The target was a YecA family protein from Pseudomonadota: MDLSKPLSDDEFDELDQFLISDATPEECMDISMLDGFLTALVVGPNMLMPSHWLPAIYGETEADPMAWESAEQAQHILGLILRHMNDIAWRLRESPDDYEPVTYEHEHEEKAVTIIDEWCVGFMKGVQIDAKAWAPLFESDDEKAFLLPIILYGTEGGWKELDSKPELADKHEQFAESLAGCVLEIQEYWLPQRKTAMTLRREEPKIGRNEQCPCGSGKKFKKCCGDLTKLH

The starting binder was a nanobody, numbered here sequentially along its chain: DVQLVESGGGLVQAGGSLRLSCAASGFISFIRVLYWGRQAPGKGREWVSFIKSVSGRTAYASSVKGRFTISRDNAKNTLYLQMNNLKPEDTALYYCAKPNRKKSSQPDSWGQGTQVTVSS

A model of the two together, with the target as the first chain:
């Protein structure tokens, strides 16, 4: 399976429709929330294995599980998610001027209104996967400004601020336009830490032979994080 | 597929009130953003109000702010628009819609609409 291949328009529409279908729990992320979530995982301080974050996408509960048609469907959908995540990473690294968050807008022709709330909620859900590691950015006097639109539109506290301060609400399109730049600044903030972690891993013994899934399960990758057929 | 059916329109005197409903078949609880739009005779479609399912936050076009209220009832699978202090310029076909992604080639999903006519 070639996970480096970006999604076609049809494949992207397929994922979009699946996420809001009756096969998914009510709390399953939509496509915009998924894009924000994956973006946080890509730019964040640590590289996390899919086993750590995949359950948050689907939002399953005992009362509201995924209704997979088959193991093949589950593997196909995960493949679409991973390819989209890889495409985000590639664009941020190789073509940052082309990077844009996946957001909604009204279809109204004269004055398009961008909708970023789901995206920002998704990003914050990604932060929550690794919240302790993100703390330095949130506590930084200078760099926490990179989080401003994400916090304003992605948290209950931010929603209260928007409701109480009309001057912030008047800046909505400015915040929406700044979102891509905020992501690039957050990526730059964490990049030294991610490069240091990569260097240390190269100096340690390789993960041995064939072998162990990096999630720490003790199983081969295809029997653990790569084994979507067991969702089968 | 989501189907959207509007109701509650009619003829009303200026200053009066109407409550529009939008029934969605299927998965309204999974639809993250729903909005009301309108189309006056001989005019293009314009945005009126939306509600975001995650935050519950609402927004309104300046022409209706303070007079119209959007709400959602997931148990009834229904989106509402309460319209107060109606004016003749509010006369239009009102429709509910689900927005699409920015730069998507696919159009928004919307219903056939319900007519609101406000007389002087």
């Amino acid at each position: 399976m070639d996970l480096s291949k970006p999604l076609s328009d049809d494949e992207f529409d397929e994922l979009d429709q699946f996420l809001i279908s009756d096969a998914t729990p009510e709390e399953c992320m939509d496509i915009s929330m998924l894009d924000g979530f994956l973006t946080a995982l890509v730019v964040g301080p640590n590289m996390l294995m899919p086993s750590h974050w995949l359950p948050a996408i689907y939002g399953e509960t005992e009362a509201d599980p995924m209704a997979w048609e088959s193991a093949e469907q589950a593997q196909h959908i995960l493949g679409l998610i991973l390819r989209h995540m890889n495409d985000i990473a590639w664009r941020l690294r190789e073509s940052p001027d082309d990077y844009e968050p996946v957001t909604y807008e009204h279809e109204h022709e004269e004055k398009a209104v961008t909708i970023i709330d789901e995206w920002c909620v998704g990003f914050m859900k990604g932060v929550q996967i690794d919240a302790k590691a993100w703390a330095p950015l949130f506590e930084s006097d200078d760099e926490k400004a990179f989080l401003l639109p994400i916090i304003l539109y992605g948290t209950e506290g931010g929603w209260k601020e928007l409701d109480s301060k009309p001057e912030l609400a008047d800046k909505h399109e400015q915040f929406a336009e700044s979102l891509a730049g905020c992501v690039l600044e957050i990526q730059e903030y964490w990049l030294p830490q991610r490069k240091t972690a990569m260097t240390l891993r190269r100096e340690e013994p390789k993960i041995g032979r064939n072998e162990q899934c990096p999630c720490g399960s003790g199983k081969k990758f295809k029997k653990c994080c790569g084994d979507l057929t067991k969702l089968h | 597929d989501v189907q959207l059916v509007e109701s509650g329109g009619g003829l009303v005197q200026a200053g009066g009130s109407l409550r529009l409903s939008c029934a969605a078949s299927g998965f309204i609880s999974f639809i993250r953003v729903l909005y009301w739009g309108r189309q006056a005779p001989g005019k293009g479609r314009e945005w009126v109000s939306f509600i975001k399912s995650v935050s519950g936050r609402t927004a309104y076009a300046s022409s209706v702010k303070g007079r119209f209220t959007i709400s959602r009832d997931n148990a009834k699978n229904t989106l509402y628009l309460q319209m107060n202090n109606l004016k003749p310029e509010d006369t239009a076909l009102y429709y509910c819609a689900k927005p699409n992604r920015k730069k998507s080639s696919q159009p928004d999903s919307w219903g056939q609409g319900t007519q609101v006519t406000v007389s002087s």

All structures and binding outcomes described here were predicted by computation rather than measured.

The first candidate carried Y35->R in CDR1, where the tyrosine had rested against target H106. Against the target, this form was predicted to perform far worse than the starting design, which remained the working design. The variant could not be placed reliably on the target, so its contacts were unknown. A flexible, charged arginine was perhaps a poor substitute for an aromatic ring beside the histidine.

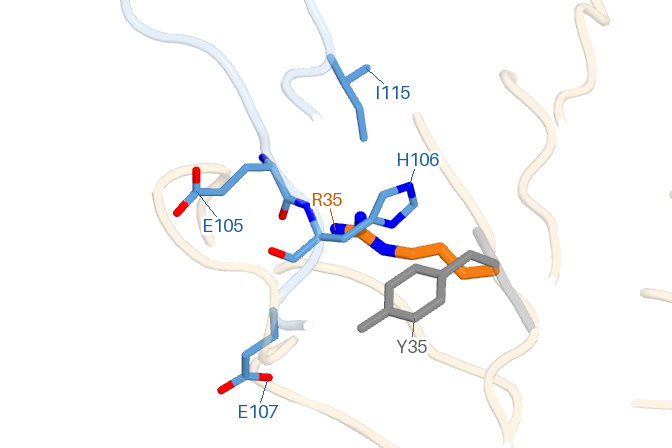
Y35->R is laid onto the earlier design's pose, with the old side chain in gray, the new one in orange and target E105, H106, E107 and I115 in blue. Throughout, dashed lines are the polar contacts of just the one model drawn; a bond that most other predictions lack is treated as absent in the text.

In R57->L/N100->W, the CDR2 arginine had formed salt bridges with target D117 and D163 and leaned on W159, while the CDR3 asparagine had shared a backbone hydrogen bond with target E105. Placed in the working design, the pair seemed highly unfavorable to predicted binding. No dependable arrangement of the complex emerged. Lost charge pairing or the bulk of tryptophan could have been responsible, but the swaps were not separated.

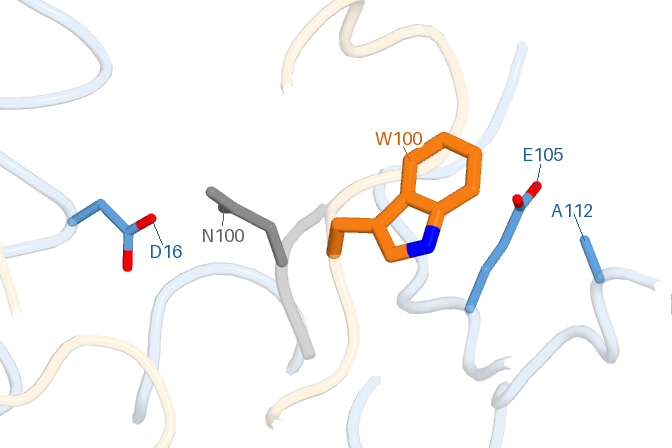
N100->W is shown with target D16, E105 and A112.

The next candidate, K52->T/K103->G, replaced a CDR2 lysine salt-bridged to target D117 and a CDR3 lysine salt-bridged to target E100. Modelled binding rose sharply, and this became the working design. Binder T52 still lay against target D117, whereas G103 made no lasting contact. Elsewhere, binder W47, V54 and R57 gained contacts with target V113, E118 and Y153, respectively. Smaller residues may have let the binder settle more closely, outweighing the lost salt bridges, though neither swap could be credited alone.

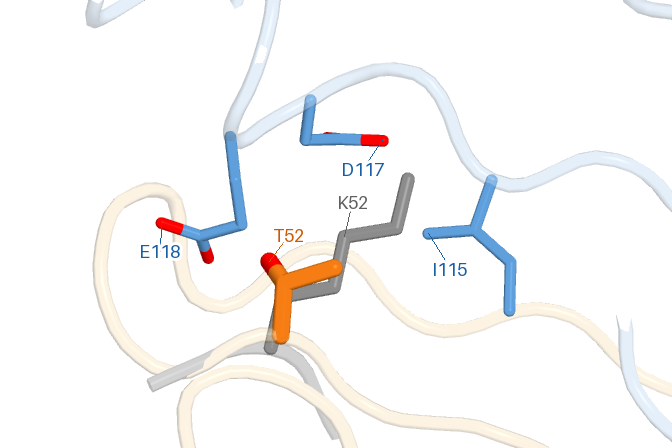
K52->T is shown with target I115, D117 and E118.

K102->E reversed the charge of a CDR3 residue that had paired backbones with target T103 and touched E105. Relative to the working design, it did not appreciably alter the predicted association and was not kept. The glutamate retained the backbone bond and added a hydrogen bond to target T103, a gain possibly offset by repulsion from target E105.

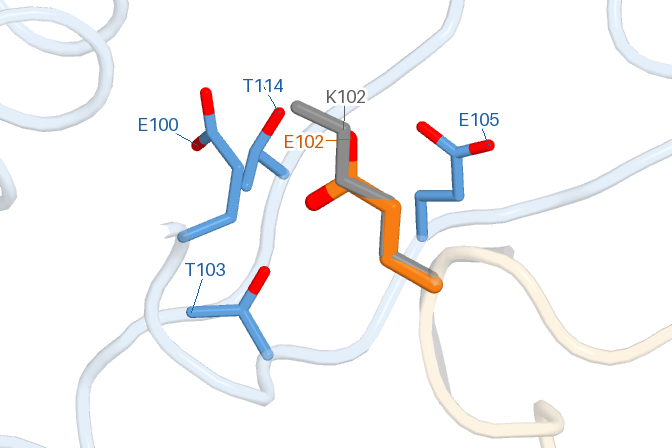
K102->E is shown with target E100, T103, E105 and T114.

N100->K changed the CDR3 asparagine whose backbone bonded to that of target E105. Grafting it onto the working design improved the predicted grip on the target, and the swap was carried forward. The lysine preserved the backbone bond while lying along target E105 and forming a salt bridge with it. Its long, positive side chain probably suited this acidic loop.

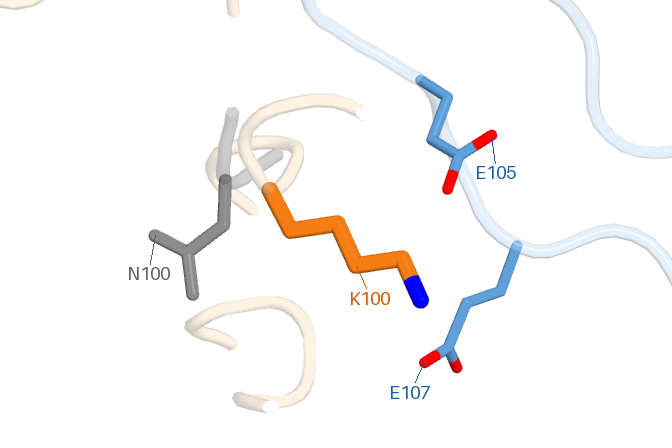
N100->K is shown with target E105 and E107.

S53->G removed a CDR2 side chain that had only grazed target E118. This form was predicted to perform on a par with the working design, which was retained. The glycine backbone hydrogen-bonded to target E118, but bonds from binder F27 and S29 to target D22, I20 and T24 disappeared, perhaps cancelling any benefit.

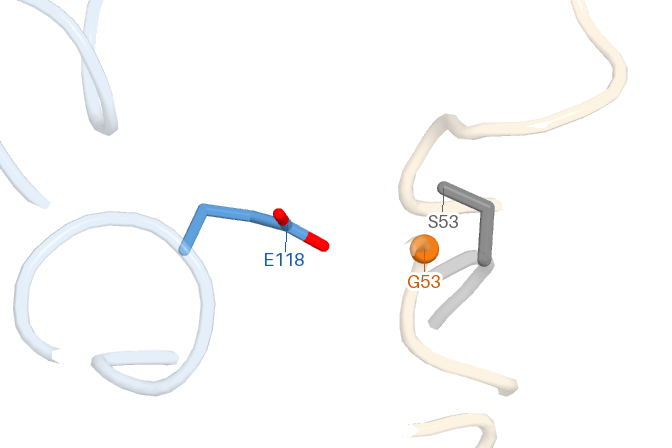
S53->G is shown with target E118.

In V33->P/V54->P, the CDR1 valine had sat against target Y104, I115 and E118, and the CDR2 valine against target E118, V121 and W159. In the working design, the prolines appeared unfavorable to computed binding. Binder P33 kept the same partners, while P54 held target V121 but exchanged E118 and W159 for M33. Proline restricts the backbone and lacks an amide hydrogen, so either swap might have strained its loop.

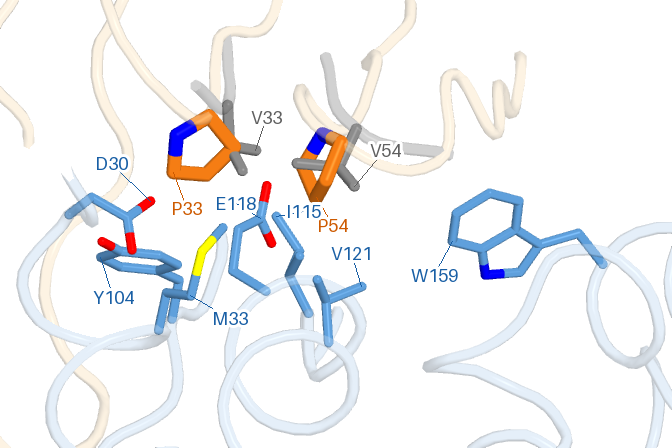
V33->P/V54->P is shown with target M33, Y104, I115, E118, V121 and W159.

F27->D/Q106->R altered a CDR1 phenylalanine that had met target D22 through both packing and a backbone bond, and a CDR3 glutamine that had brushed target D13. Modelled binding held steady, and the pair was set aside. Binder R106 formed salt bridges with target D10 and D13, while binder D27 kept its contacts but put a negative charge beside target D22. That repulsion, with a lost bridge between binder R101 and target D16, may have balanced the gain.

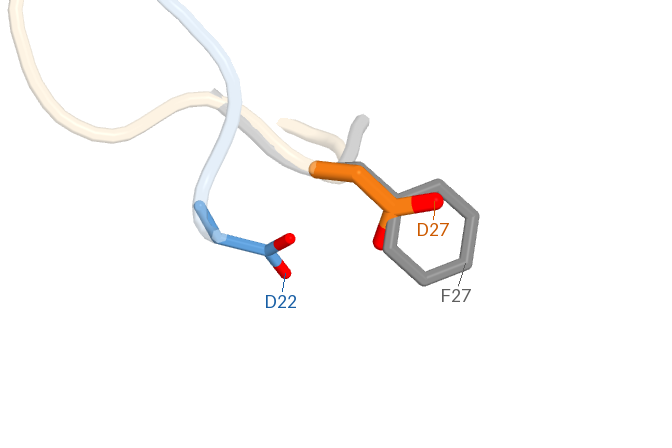
F27->D is shown with target D22.

K100->I replaced the CDR3 lysine that had engaged target E105 through backbone, packing and charge. Relative to the working design, it weakened the predicted association. Isoleucine retained only the backbone bond, supporting the inference that the lysine side chain had been useful beside the glutamate.

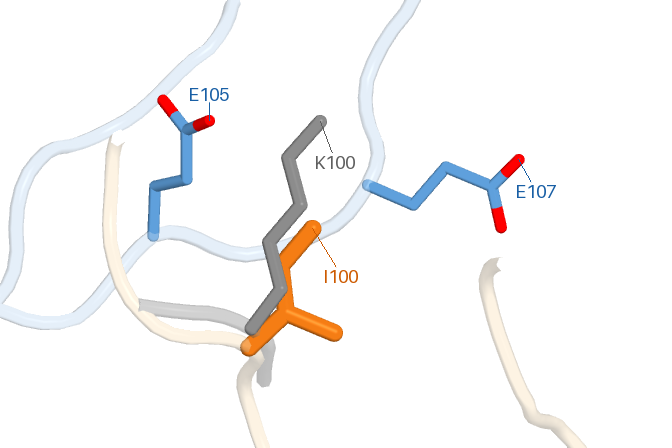
K100->I is shown with target E105 and E107.

F50->Q changed a CDR2 phenylalanine that had no persistent target contact in the working design. Introducing it loosened the computed grip on the target. The glutamine did reach target I115, so its contacts did not explain the loss. The aromatic ring may have supported the binder's own surface.

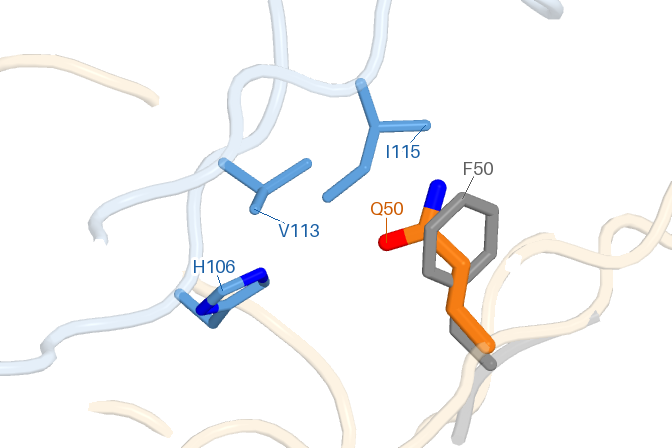
F50->Q is shown with target H106, V113 and I115.

In F30->K/V54->A, the CDR1 phenylalanine had paired backbones with target I20 and rested on E26, and the CDR2 valine had touched target E118, V121 and W159. This form was expected to perform about as well as the working design and was not adopted. Binder K30 lay against target I20 and E26 and hydrogen-bonded to T24. Binder A54 kept target V121 and bonded to E118 through its backbone, but no longer reached W159. New polar contacts may have compensated for reduced packing.

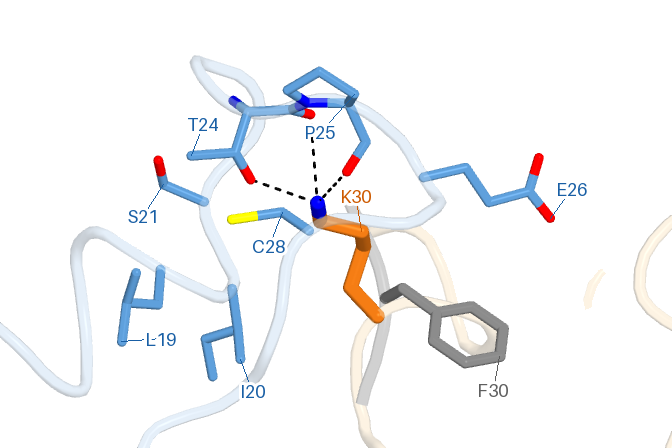
F30->K is shown with target I20, S21, T24 and E26.

P99->I/R101->Y lay within CDR3, where the proline had contacted target Y104, H106 and I115, and the arginine had touched target F12, I31 and V102 while bridging to D13 and D16. The pair seemed inconsequential for predicted binding, and the working design stood. Binder I99 kept the proline's partners. Binder Y101 lost the salt bridges but hydrogen-bonded to target D13 and extended its packing to D16 and Y104, suggesting that aromatic contact could make up for charge here.

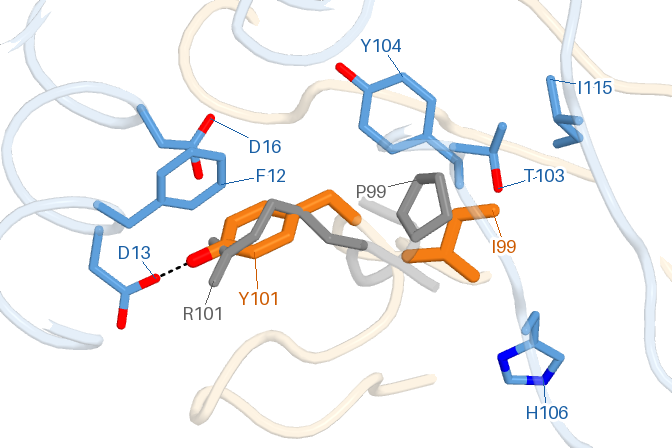
P99->I/R101->Y is shown with target F12, D13, D16, Y104, H106 and I115.

I28->F/S55->V changed a CDR1 isoleucine resting on target I20 and a CDR2 serine resting on target W159. Binding dropped, according to the model. Binder F28 only skimmed target I20, S21 and D22, while binder V55 stayed against target W159. The salt bridge between binder K98 and target D16 was also lost. The larger ring may have fitted poorly, although the valine could have contributed.

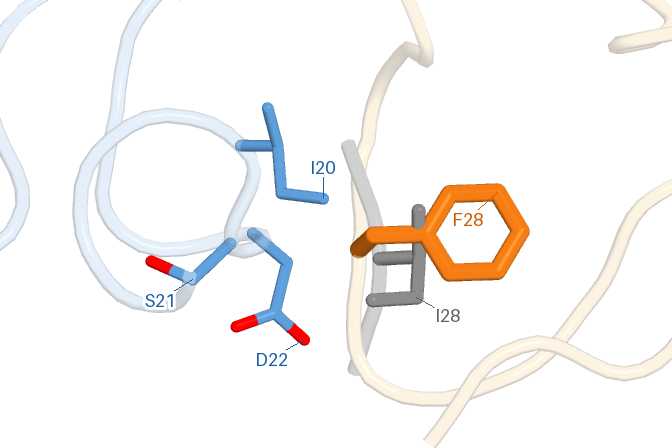
I28->F is shown with target I20, S21 and D22.

F30->K/S53->G combined swaps at the CDR1 phenylalanine beside target I20 and E26 and the CDR2 serine at the edge of target E118. Relative to the working design, the pair strengthened the predicted association and was kept. Binder K30 lay against target I20 and E26 and hydrogen-bonded to T24 and the backbones of S21 and T24. The backbone of binder G53 bonded to target E118, and binder R101 and S105 gained polar contacts with target D9. Since S53->G alone had made little difference, the lysine probably supplied the gain, though it may have needed the glycine.

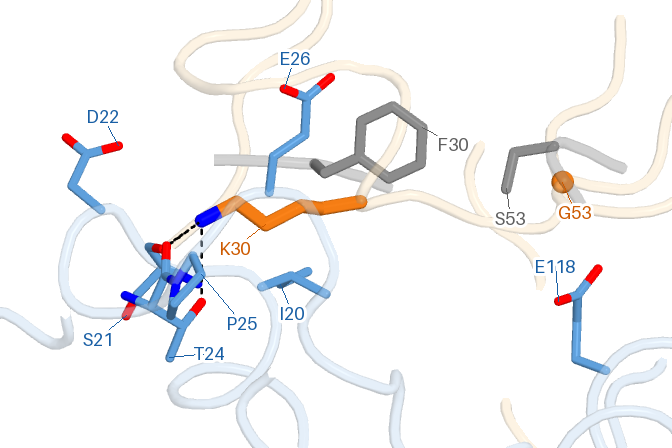
F30->K/S53->G is shown with target I20, S21, T24, E26 and E118.

The best design overall, predicted to bind far better than the start, carried F30->K/K52->T/S53->G/N100->K/K103->G: DVQLVESGGGLVQAGGSLRLSCAASGFISKIRVLYWGRQAPGKGREWVSFITGVSGRTAYASSVKGRFTISRDNAKNTLYLQMNNLKPEDTALYYCAKPKRKGSSQPDSWGQGTQVTVSS

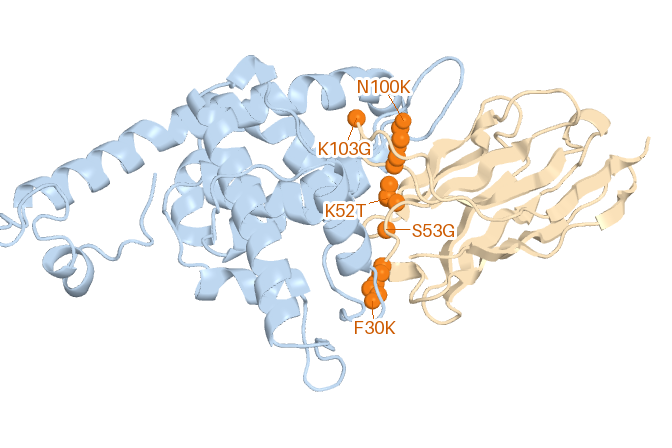
The whole final complex is shown with the target in pale blue, the binder in pale orange and the side chains that differ from the start as orange spheres.

On this acidic target, the predictions favored positive charge at particular sites. Lysine suited binder position 100, beside target E105, and position 30, where, accompanied by G53, it bonded to the target's S21 and T24. Binder R57, K98 and R101 supplied the final salt bridges, to target D117, D16, and D9 and D13, respectively, while the backbones of binder K100 and K102 paired with target E105 and T103. More charge was not always better, since the predictions preferred threonine at binder position 52 with glycine at 103 over lysines there, and tolerated glutamate at 102.

The predictions also favored keeping aromatic residues at binder positions 35 and 50, near target H106 and I115, within a packing surface that included binder V33, W47 and V54. They argued against arginine at binder position 35, glutamine at 50 and isoleucine at 100, and against the combinations R57->L/N100->W, V33->P/V54->P and I28->F/S55->V.